# Editing a nanobody against a ParB/Sulfiredoxin domain protein

A glutamate on one helix of the target, a ParB/Sulfiredoxin domain-containing protein from Actinomycetota, offered the starting nanobody both hydrogen-bond partners and a surface to lean against. All structures and binding effects described here came from computation rather than measurement.

Target sequence: MKVRWAKDPQPHDYPAAASYLALLGSGVDAERLVGVLARAPIVFHPAKDLLRASRLGLLPATDPYVAKDLKRIRKGKELSPVLLLRGNLLGVSLQILDGYHRVCASYHLSDDTPVSAQIVSLDDDPAPEPHS

Starting binder: EVQLLESGGGEVQPGGSLRLSCAASGFTLSSSWTSWYRQAPGKQREWVSTIGPSGVTIYAESVKGRFTISRDNAKNTLYLQMSSLRAEDTAVYYCAKHEVTTGRYGRSHGSDYWGQGTLVTVKP

The predicted pose of the binder on its target:
Amino acid sequence: MKVRWAKDPQPHDYPAAASYLALLGSGVDAERLVGVLARAPIVFHPAKDLLRASRLGLLPATDPYVAKDLKRIRKGKELSPVLLLRGNLLGVSLQILDGYHRVCASYHLSDDTPVSAQIVSLDDDPAPEPHS
Amino acid sequence: EVQLLESGGGEVQPGGSLRLSCAASGFTLSSSWTSWYRQAPGKQREWVSTIGPSGVTIYAESVKGRFTISRDNAKNTLYLQMSSLRAEDTAVYYCAKHEVTTGRYGRSHGSDYWGQGTLVTVKP
């Protein structure tokens, strides 16, 4: 059984990611980072690597939201790419800004299941939009 | 009470321009994430563009470079400037206010509030 990934996140995933980013530190420009994230290319990482890098536990298949994602996978429906903030080697782990349950559901199929993601680093600094 | 009222729709020739407005009440645009969506006959509602509280803008690929989302904070009004219009842009256009928080573990929520919509018709 293989996960089908949508080309883009759901539009409301970006405001959700911004809300989470705003909690991570007073100096974090969450809205700017979401702008960068929305323009980032899709990449794939194994589910096991995302959980290990984020230091998050595997939620059981019976978790209500993991079960919903597993049901979507069984029905051949698409999952949205997950949204990530890259960690650093000074002790800040990878942050799953949106999609933790989708990572867990993917892991339950196989720990090597490729997970579709967009990722941003704090030091990414794209040129301003010409008219935004 | 949160309310959204779209206006500015109408008929336009291909290649033409049109500016949609969304008058917001019951909340402040400058503290919210708001979006434009559209729905063509017989199709699912499609996201068009989003603007964040500080003015960061995001666009669907199908409209990038042709549409511009903006707002006037003094009038609490959201805008969509559409240019280089095509027949496939014919749709009812809606503005939406998104729920700010996602609840635990990054769970996403859909939009909480919608306007009634305004019709844009691009003539053949």

Numbering runs sequentially along each chain, not by an antibody scheme. The glutamate, target Glu31, was hydrogen-bonded to Ser54, Gly55 and Val56 in the binder's second loop, CDR2, and touched by Trp33 in CDR1. The binder's framework met target Pro11, while CDR3 reached target His12, Tyr65 and Tyr100. Each round edited the best design so far, the current lead, and edits were kept only if the prediction improved.

## Round 1: Val56His and Gly110Ser

Binder Val56 lay against target Glu31, and binder Gly110 grazed target His12. The Val56His and Gly110Ser variant was predicted to engage the target less strongly than the starting design did. It could not be placed reliably, so any explanation is tentative: histidine may have fitted poorly where compact valine had sat.

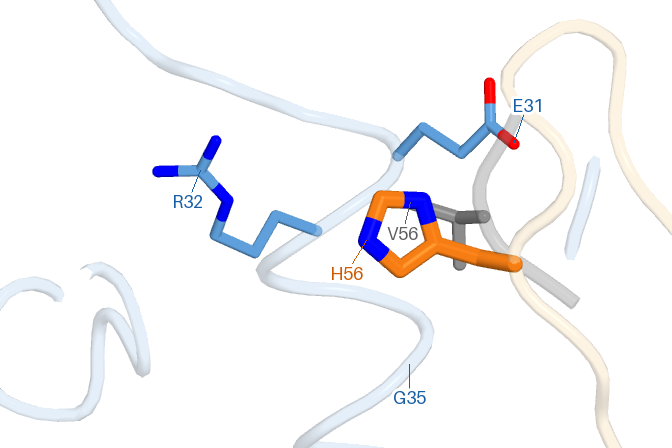
Val56His is shown near target Glu31, Arg32 and Gly35, with the old side chain gray, the new one orange and target residues blue. In every panel, a dashed line is a polar contact in that particular model; the discussion ignores those that don't recur across predictions.

## Round 2: Trp33Tyr, Thr101His and His109Tyr

Binder Trp33 covered target Pro15, Ala18 and Glu31. In CDR3, Thr101 brushed target Ser19 and His109 had no lasting partner. The computed effect of these edits on binding was strongly negative. No dependable complex emerged, perhaps partly because tyrosine could not span the surface covered by tryptophan's larger ring system.

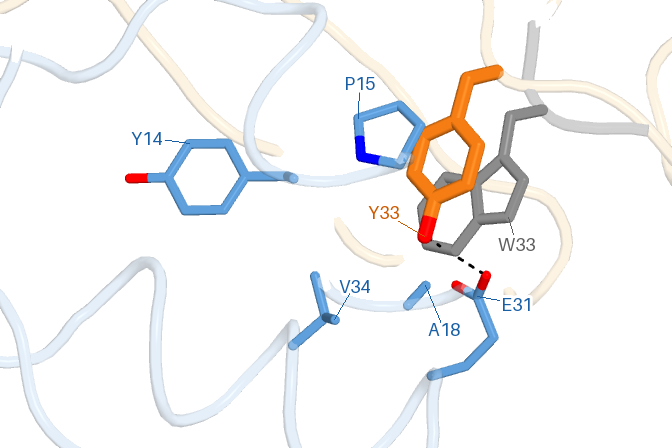
Trp33Tyr is shown with target Pro15, Ala18 and Glu31.

## Round 3: Gly52Gln and Arg104Gly

Binder Gly52 just reached target Glu31, while binder Arg104 made no consistent contact. With both edits installed, the nanobody was predicted to be a far inferior binder. Its placement was uncertain. Glycine fits tight spaces and unusual backbone angles, so glutamine at position 52 may have distorted CDR2.

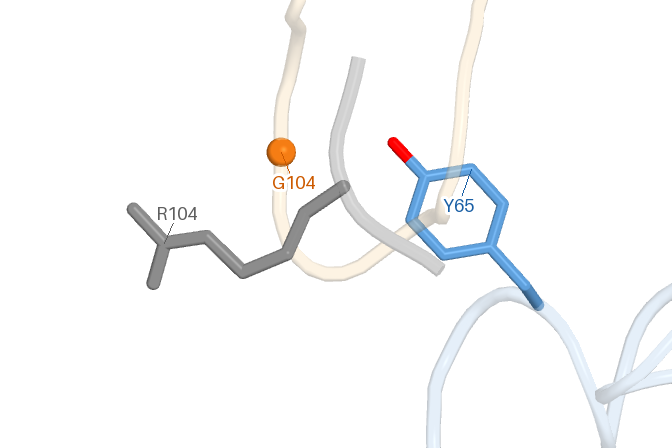
Arg104Gly is shown near target Tyr65, with the variant overlaid on the earlier design.

## Round 4: Ser54Val and Arg107Tyr

Binder Ser54 hydrogen-bonded to target Glu31, and binder Arg107 rested on target Tyr65. Under Ser54Val and Arg107Tyr, predicted affinity went up, and this variant became the current lead.

The binder shifted. Its Val54 gave up serine's side-chain hydrogen bond but kept the backbone one, and nestled against target Val28 and Glu31. Binder Tyr107 still met target Tyr65. Added nonpolar contact plausibly helped, although neither edit was tested alone.

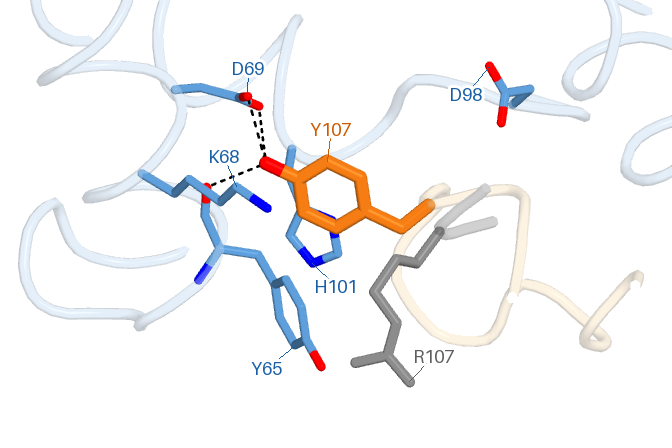
Arg107Tyr is shown with target Tyr65, Lys68 and Asp98.

## Round 5: Thr50Glu, Ile58Val, Tyr107Leu and Ser108Gln

Binder Ile58 touched target Tyr14 and Ala38, and binder Tyr107 touched target Tyr65. The binder's Thr50 skimmed target Pro11, and its Ser108 skimmed target His12, Ala16 and Asp98. For this variant, the computed strength of binding shrank sharply. The model gave no clear arrangement, but trimming packed side chains and putting a charge near proline could both have hurt.

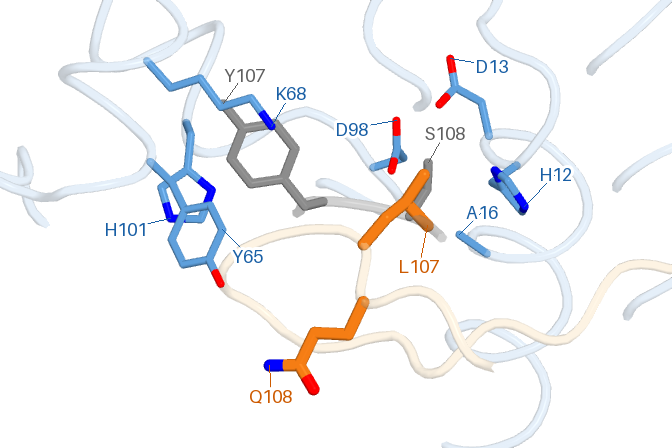
Tyr107Leu and Ser108Gln are shown with target His12, Tyr65 and Asp98.

## Round 6: Val56Gln and Tyr107Met

Binder Val56 and Tyr107 rested on target Glu31 and Tyr65, respectively. What these edits did to predicted binding was weaken it greatly. The new contacts could not be established. Flexible glutamine and methionine may have been poor substitutes for more rigid shapes.

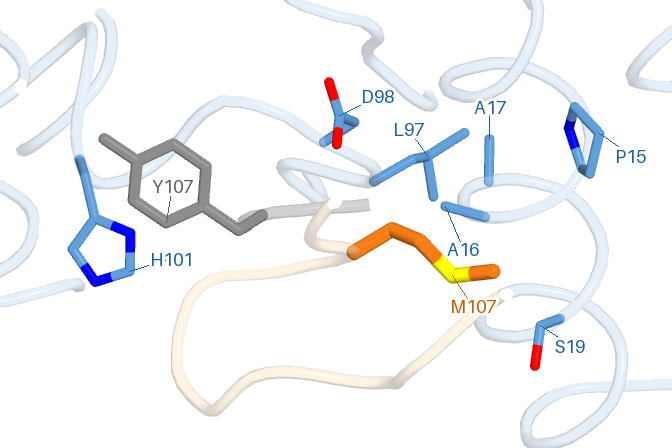
Tyr107Met is overlaid on the earlier design near target Ala16, Ser19 and Asp98.

## Round 7: Val56Asn, Ile58Leu, Thr102Leu and His109Leu

In CDR2, Val56 met target Glu31 and Ile58 met target Tyr14 and Ala38. In CDR3, Thr102 grazed target Ser19 and His109 lay on target His12. The variant was predicted to engage the target far less strongly than the current lead did. It had no reliable placement. Losing Val56 again accompanied a decline, though any of the edits could have contributed.

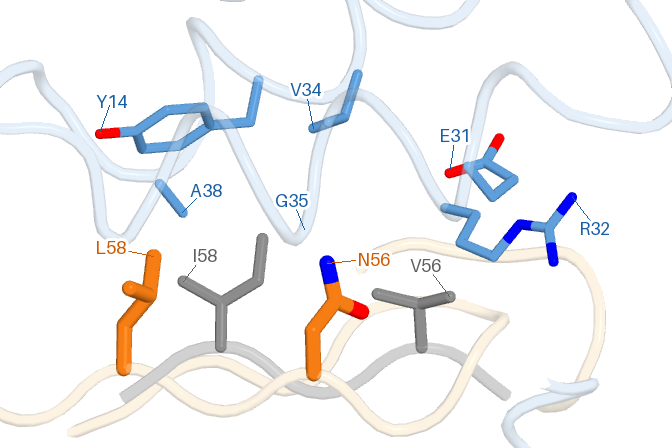
Val56Asn and Ile58Leu are shown with target Tyr14, Glu31 and Ala38.

## Round 8: His98Leu, Val100Ile and Gly103Ile

Binder His98 touched target His12, binder Val100 touched target Pro15 and Ala16, and binder Gly103 had no regular partner. The computed effect of these edits on binding was positive, and all were carried forward.

The binder resettled, with its Leu98 on target Pro11 and His12, its Ile100 on target His12 and Pro15, and its Ile103 on target Tyr65. Binder Trp33 and Trp47 gained contact with target Tyr14 and Asp8, respectively, and binder Asp112 hydrogen-bonded to target His12. Proline, histidine and tyrosine all present ring faces, which the new aliphatic side chains probably covered better.

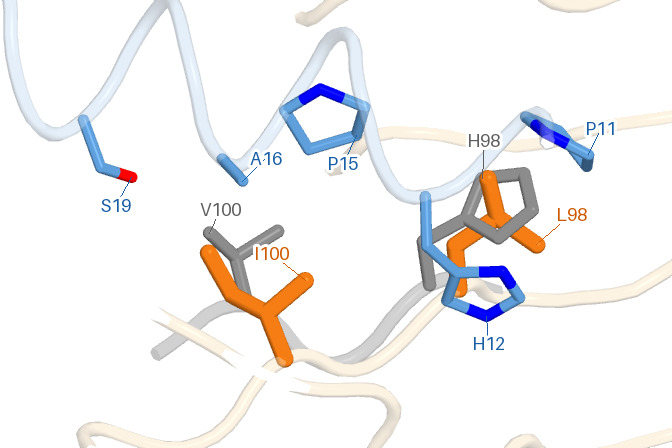
Val100Ile and His98Leu are shown with target Pro11, His12 and Pro15.

## Round 9: Val54Ile, Ile103Leu, Tyr105Leu and Tyr107Trp

Binder Val54 contacted target Val28 and Glu31, and binder Ile103 contacted target Tyr65. The binder's Tyr105 lay on target Leu59 and Tyr100, while its Tyr107 now lay on target Ala16, Ser19 and Tyr20. With these edits installed, the nanobody was expected to be an inferior binder.

In a shifted complex, binder Ile54 lost target Val28, binder Leu103 and Leu105 disengaged, and binder Trp107 moved to target Tyr65. Shape apparently mattered as well as hydrophobicity.

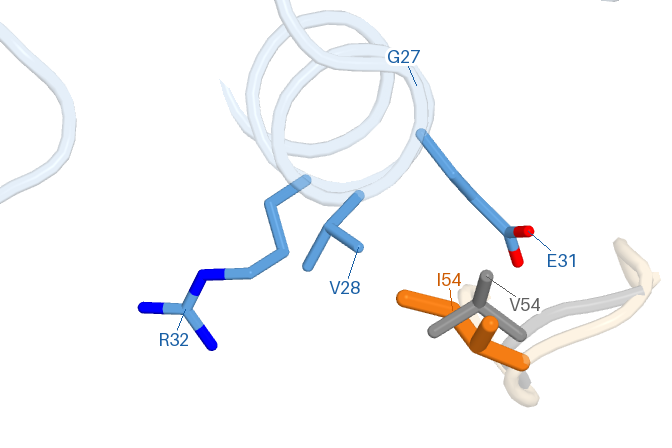
Val54Ile is shown with target Val28 and Glu31.

## Round 10: Val54Arg and Tyr107Arg

Binder Val54 sat against target Val28 and Glu31, and binder Tyr107 against target Ala16, Ser19 and Tyr20. Under the two arginine edits, modelled affinity went down.

Binder Arg54 formed a salt bridge with target Asp29, but binder Arg107 approached the similarly charged target Arg102. Packing against target Tyr14, Val28, Leu59 and Tyr65 was lost. Repulsion and poorer packing probably outweighed the new ion pair.

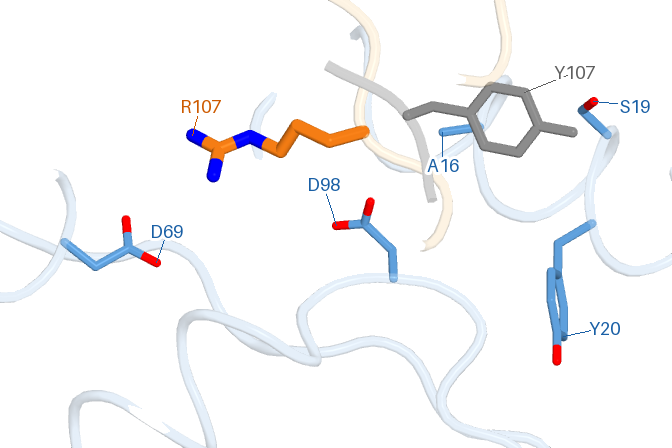
Tyr107Arg is shown with target Ala16, Ser19 and Tyr20.

## Round 11: Ile58Leu and Ile100Glu

Binder Ile58 bridged target Tyr14 and Ala38, while binder Ile100 covered target His12 and Pro15. For this variant, predicted binding strength fell steeply.

The binder moved, its Leu58 retaining only target Tyr14 and its Glu100 finding no stable partner. Its Ile103 and Tyr105 left target Tyr65 and Leu59, respectively. The cost of stripping water from a carboxylate makes Ile100Glu the likelier cause, although it was not isolated.

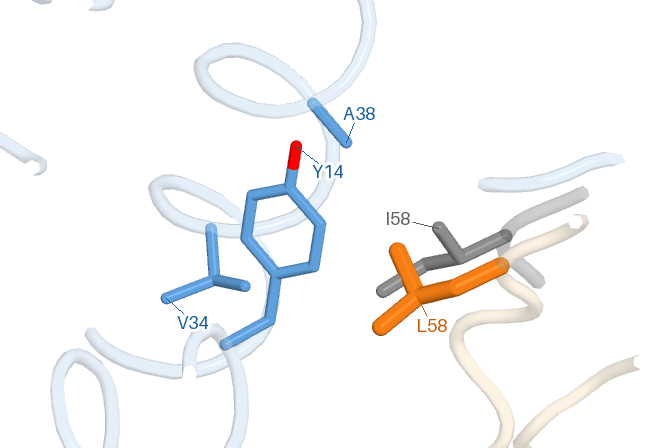
Ile58Leu is shown with target Tyr14, Val34 and Ala38.

## Round 12: Trp33Asp, Val54Met and Ile58Trp

Binder Trp33 spanned target Tyr14, Pro15, Ala18 and Glu31, and binder Val54 and Ile58 extended that patch to target Val28 and Ala38. These edits severely weakened computed binding. No trustworthy arrangement was found. A small, charged aspartate could have left a gap, and tryptophan at position 58 could have caused crowding.

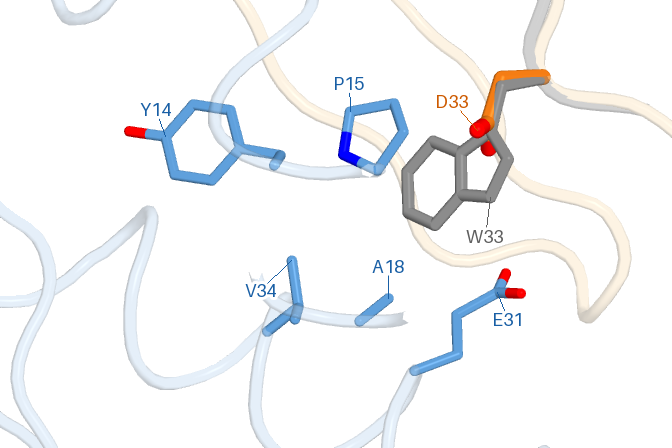
Trp33Asp is overlaid on the earlier design near target Tyr14, Pro15 and Glu31.

## Round 13: Thr50Ser, Val54Gln, Ile100Gln and Ser108Gly

Binder Val54 met target Val28 and Glu31, and binder Ile100 met target His12 and Pro15. Binder Thr50 and Ser108 only brushed target Pro11 and Tyr65, respectively. The variant was predicted to engage the target much less strongly than the current lead did.

The complex shifted, and binder Ser50 and Gly108 stood clear. Binder Gln54 held target Glu31 but not Val28, binder Gln100 merely grazed target Ser19, and both interface tryptophans lost contacts. Polar glutamines seemed ill suited to these packing positions.

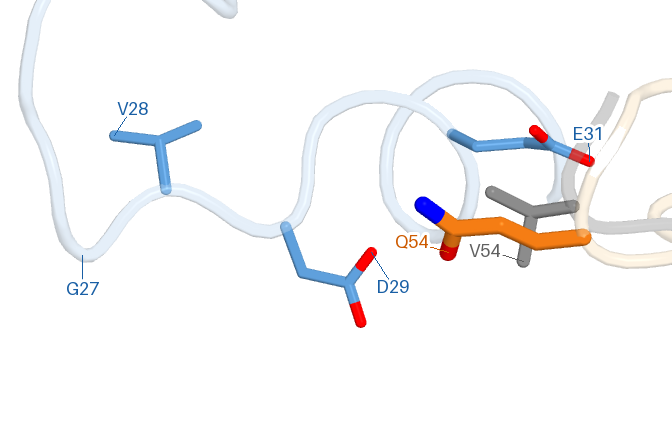
Val54Gln is shown with target Val28, Asp29 and Glu31.

## Round 14: Val54Ser and His109Pro

Binder Val54 leaned on target Val28 and Glu31, and binder His109 on target His12. The modelled effect of these edits on binding was strongly negative.

Binder Ser54 regained its side-chain hydrogen bond to target Glu31 but lacked valine's packing, and binder Pro109 made no lasting contact. The binder's Leu98 and Ile103 lost target Pro11 and Tyr65, respectively, although its CDR3 tyrosines found new partners. The hydrogen bond may have been a poor trade for nonpolar contact.

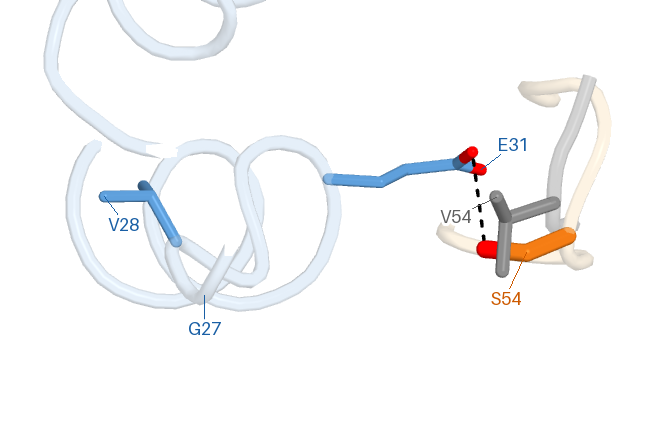
Val54Ser is shown with target Gly27, Val28 and Glu31.

## Round 15: Thr102Pro, Arg104Pro, Ser108Glu and His109Pro

Binder Thr102 and Arg104 had no consistent partners, binder Ser108 grazed target Tyr65, and binder His109 touched target His12. With these edits installed, the nanobody was predicted to be a superior binder and became the current lead.

Binder Pro104 lay against target Tyr65 and made a backbone hydrogen bond to target His101, while binder Glu108 formed a salt bridge with target Lys68. The binder's Pro109 touched target His12, and its Pro102 remained free. Prolines restrict backbone motion and may have steadied CDR3. His109Pro had also appeared in round 14, so it could evidently be tolerated among different edits.

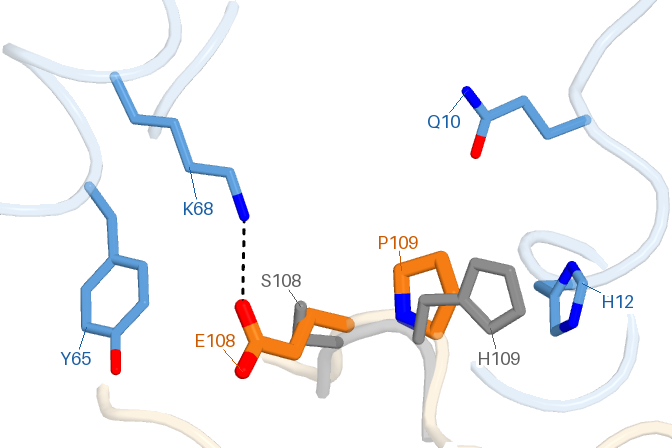
His109Pro and Ser108Glu are shown with target His12, Tyr65 and Lys68.

## Round 16: Ile58Leu and Thr101Val

Binder Ile58 contacted target Tyr14 and Ala38, whereas binder Thr101 had no stable contact. Under Ile58Leu and Thr101Val, predicted affinity rose, and both edits were kept.

Binder Leu58 now met target Tyr14 and Val34, binder Val101 remained unengaged, and binder Trp33 lost target Tyr14. These contacts do not clearly explain the gain. Leucine had accompanied declines in rounds 7 and 11, showing how hard it is to judge an edit made in a group.

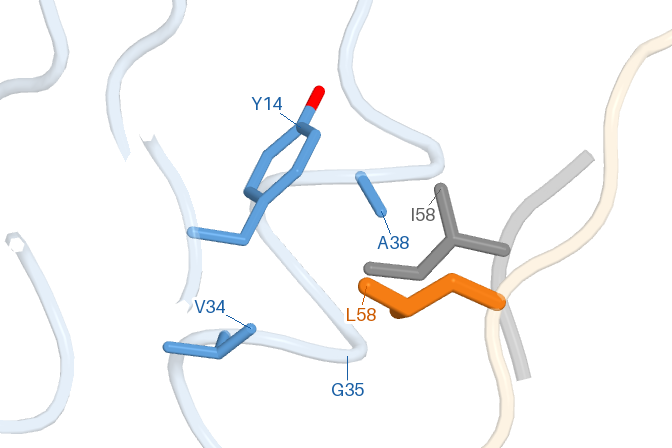
Ile58Leu is shown with target Tyr14, Val34, Gly35 and Ala38.

## Round 17: Pro53Gly, Leu58Thr and Pro109Ser

Binder Pro53 skimmed target Glu31, binder Leu58 covered target Tyr14 and Val34, and binder Pro109 touched target His12. For this variant, the expected strength of binding shrank greatly.

Binder Thr58 lost target Val34, yet binder Gly53 gained a backbone hydrogen bond to target Glu31, binder Ser109 kept target His12, and CDR3 added packing elsewhere. Contacts alone explain little here, but removing prolines may have loosened both loops.

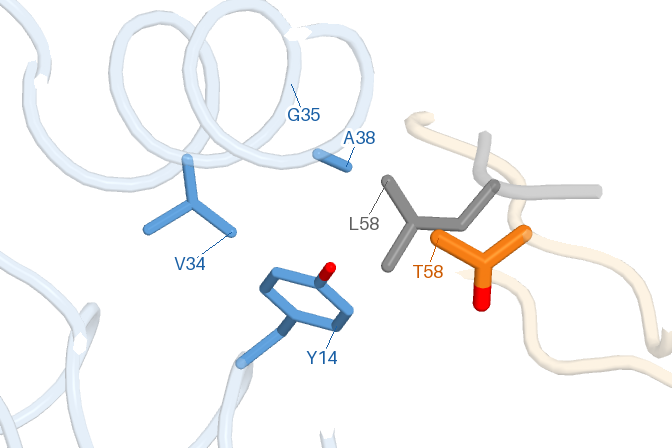
Leu58Thr is shown with target Tyr14 and Val34.

## Round 18: Gly52Lys and Tyr105Met

Binder Gly52 lay at the edge of target Glu31, and binder Tyr105 rested on target Leu59 and Tyr100. What these edits did to predicted binding was weaken it drastically. The binding geometry was left unresolved. As in round 3, position 52 may have lacked room for a long side chain, and losing the aromatic ring could have added to the cost.

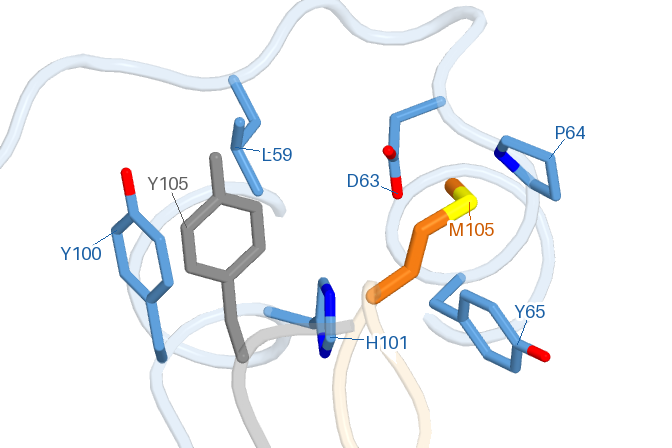
Tyr105Met is overlaid on the earlier design near target Leu59, Tyr65 and Tyr100.

## The final design

The best design came from round 16 and was predicted to bind far better than the start. It carried Ser54Val, Ile58Leu, His98Leu, Val100Ile, Thr101Val, Thr102Pro, Gly103Ile, Arg104Pro, Arg107Tyr, Ser108Glu and His109Pro.

Final binder: EVQLLESGGGEVQPGGSLRLSCAASGFTLSSSWTSWYRQAPGKQREWVSTIGPVGVTLYAESVKGRFTISRDNAKNTLYLQMSSLRAEDTAVYYCAKLEIVPIPYGYEPGSDYWGQGTLVTVKP

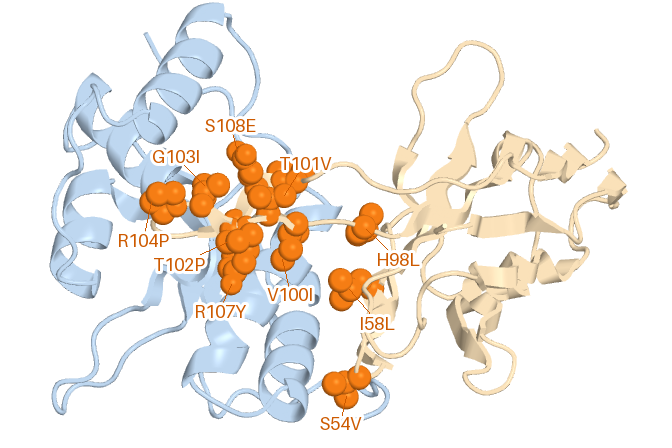
The final complex is shown with the target pale blue, the binder pale orange and side chains that differ from the start as orange spheres.

## What this target wants from a binder

Around target Glu31, the predictions favored backbone hydrogen bonds from binder positions 54 to 56, with compact valines at 54 and 56. Nearby, they favored a broad tryptophan at binder position 33 over target Pro15 and Ala18, and leucine or isoleucine at 58 against target Tyr14.

In CDR3, they favored aliphatic side chains at 98 and 100 over target Pro11, His12 and Pro15, and isoleucine and proline at 103 and 104 against target Tyr65 and His101. Tyrosine suited binder position 105, against target Leu59 and Tyr100, and position 107, against target Ala16 and Ser19. Binder Glu108 and Asp112 supplied acidic partners for target Lys68 and His12, respectively.

The predictions disfavored variants with long side chains at binder position 52, polar ones at 54, 56 or 100, smaller ones at 33 or 105, or loop prolines removed. Because edits always came in groups, these preferences rest on combinations and are less certain for any single residue.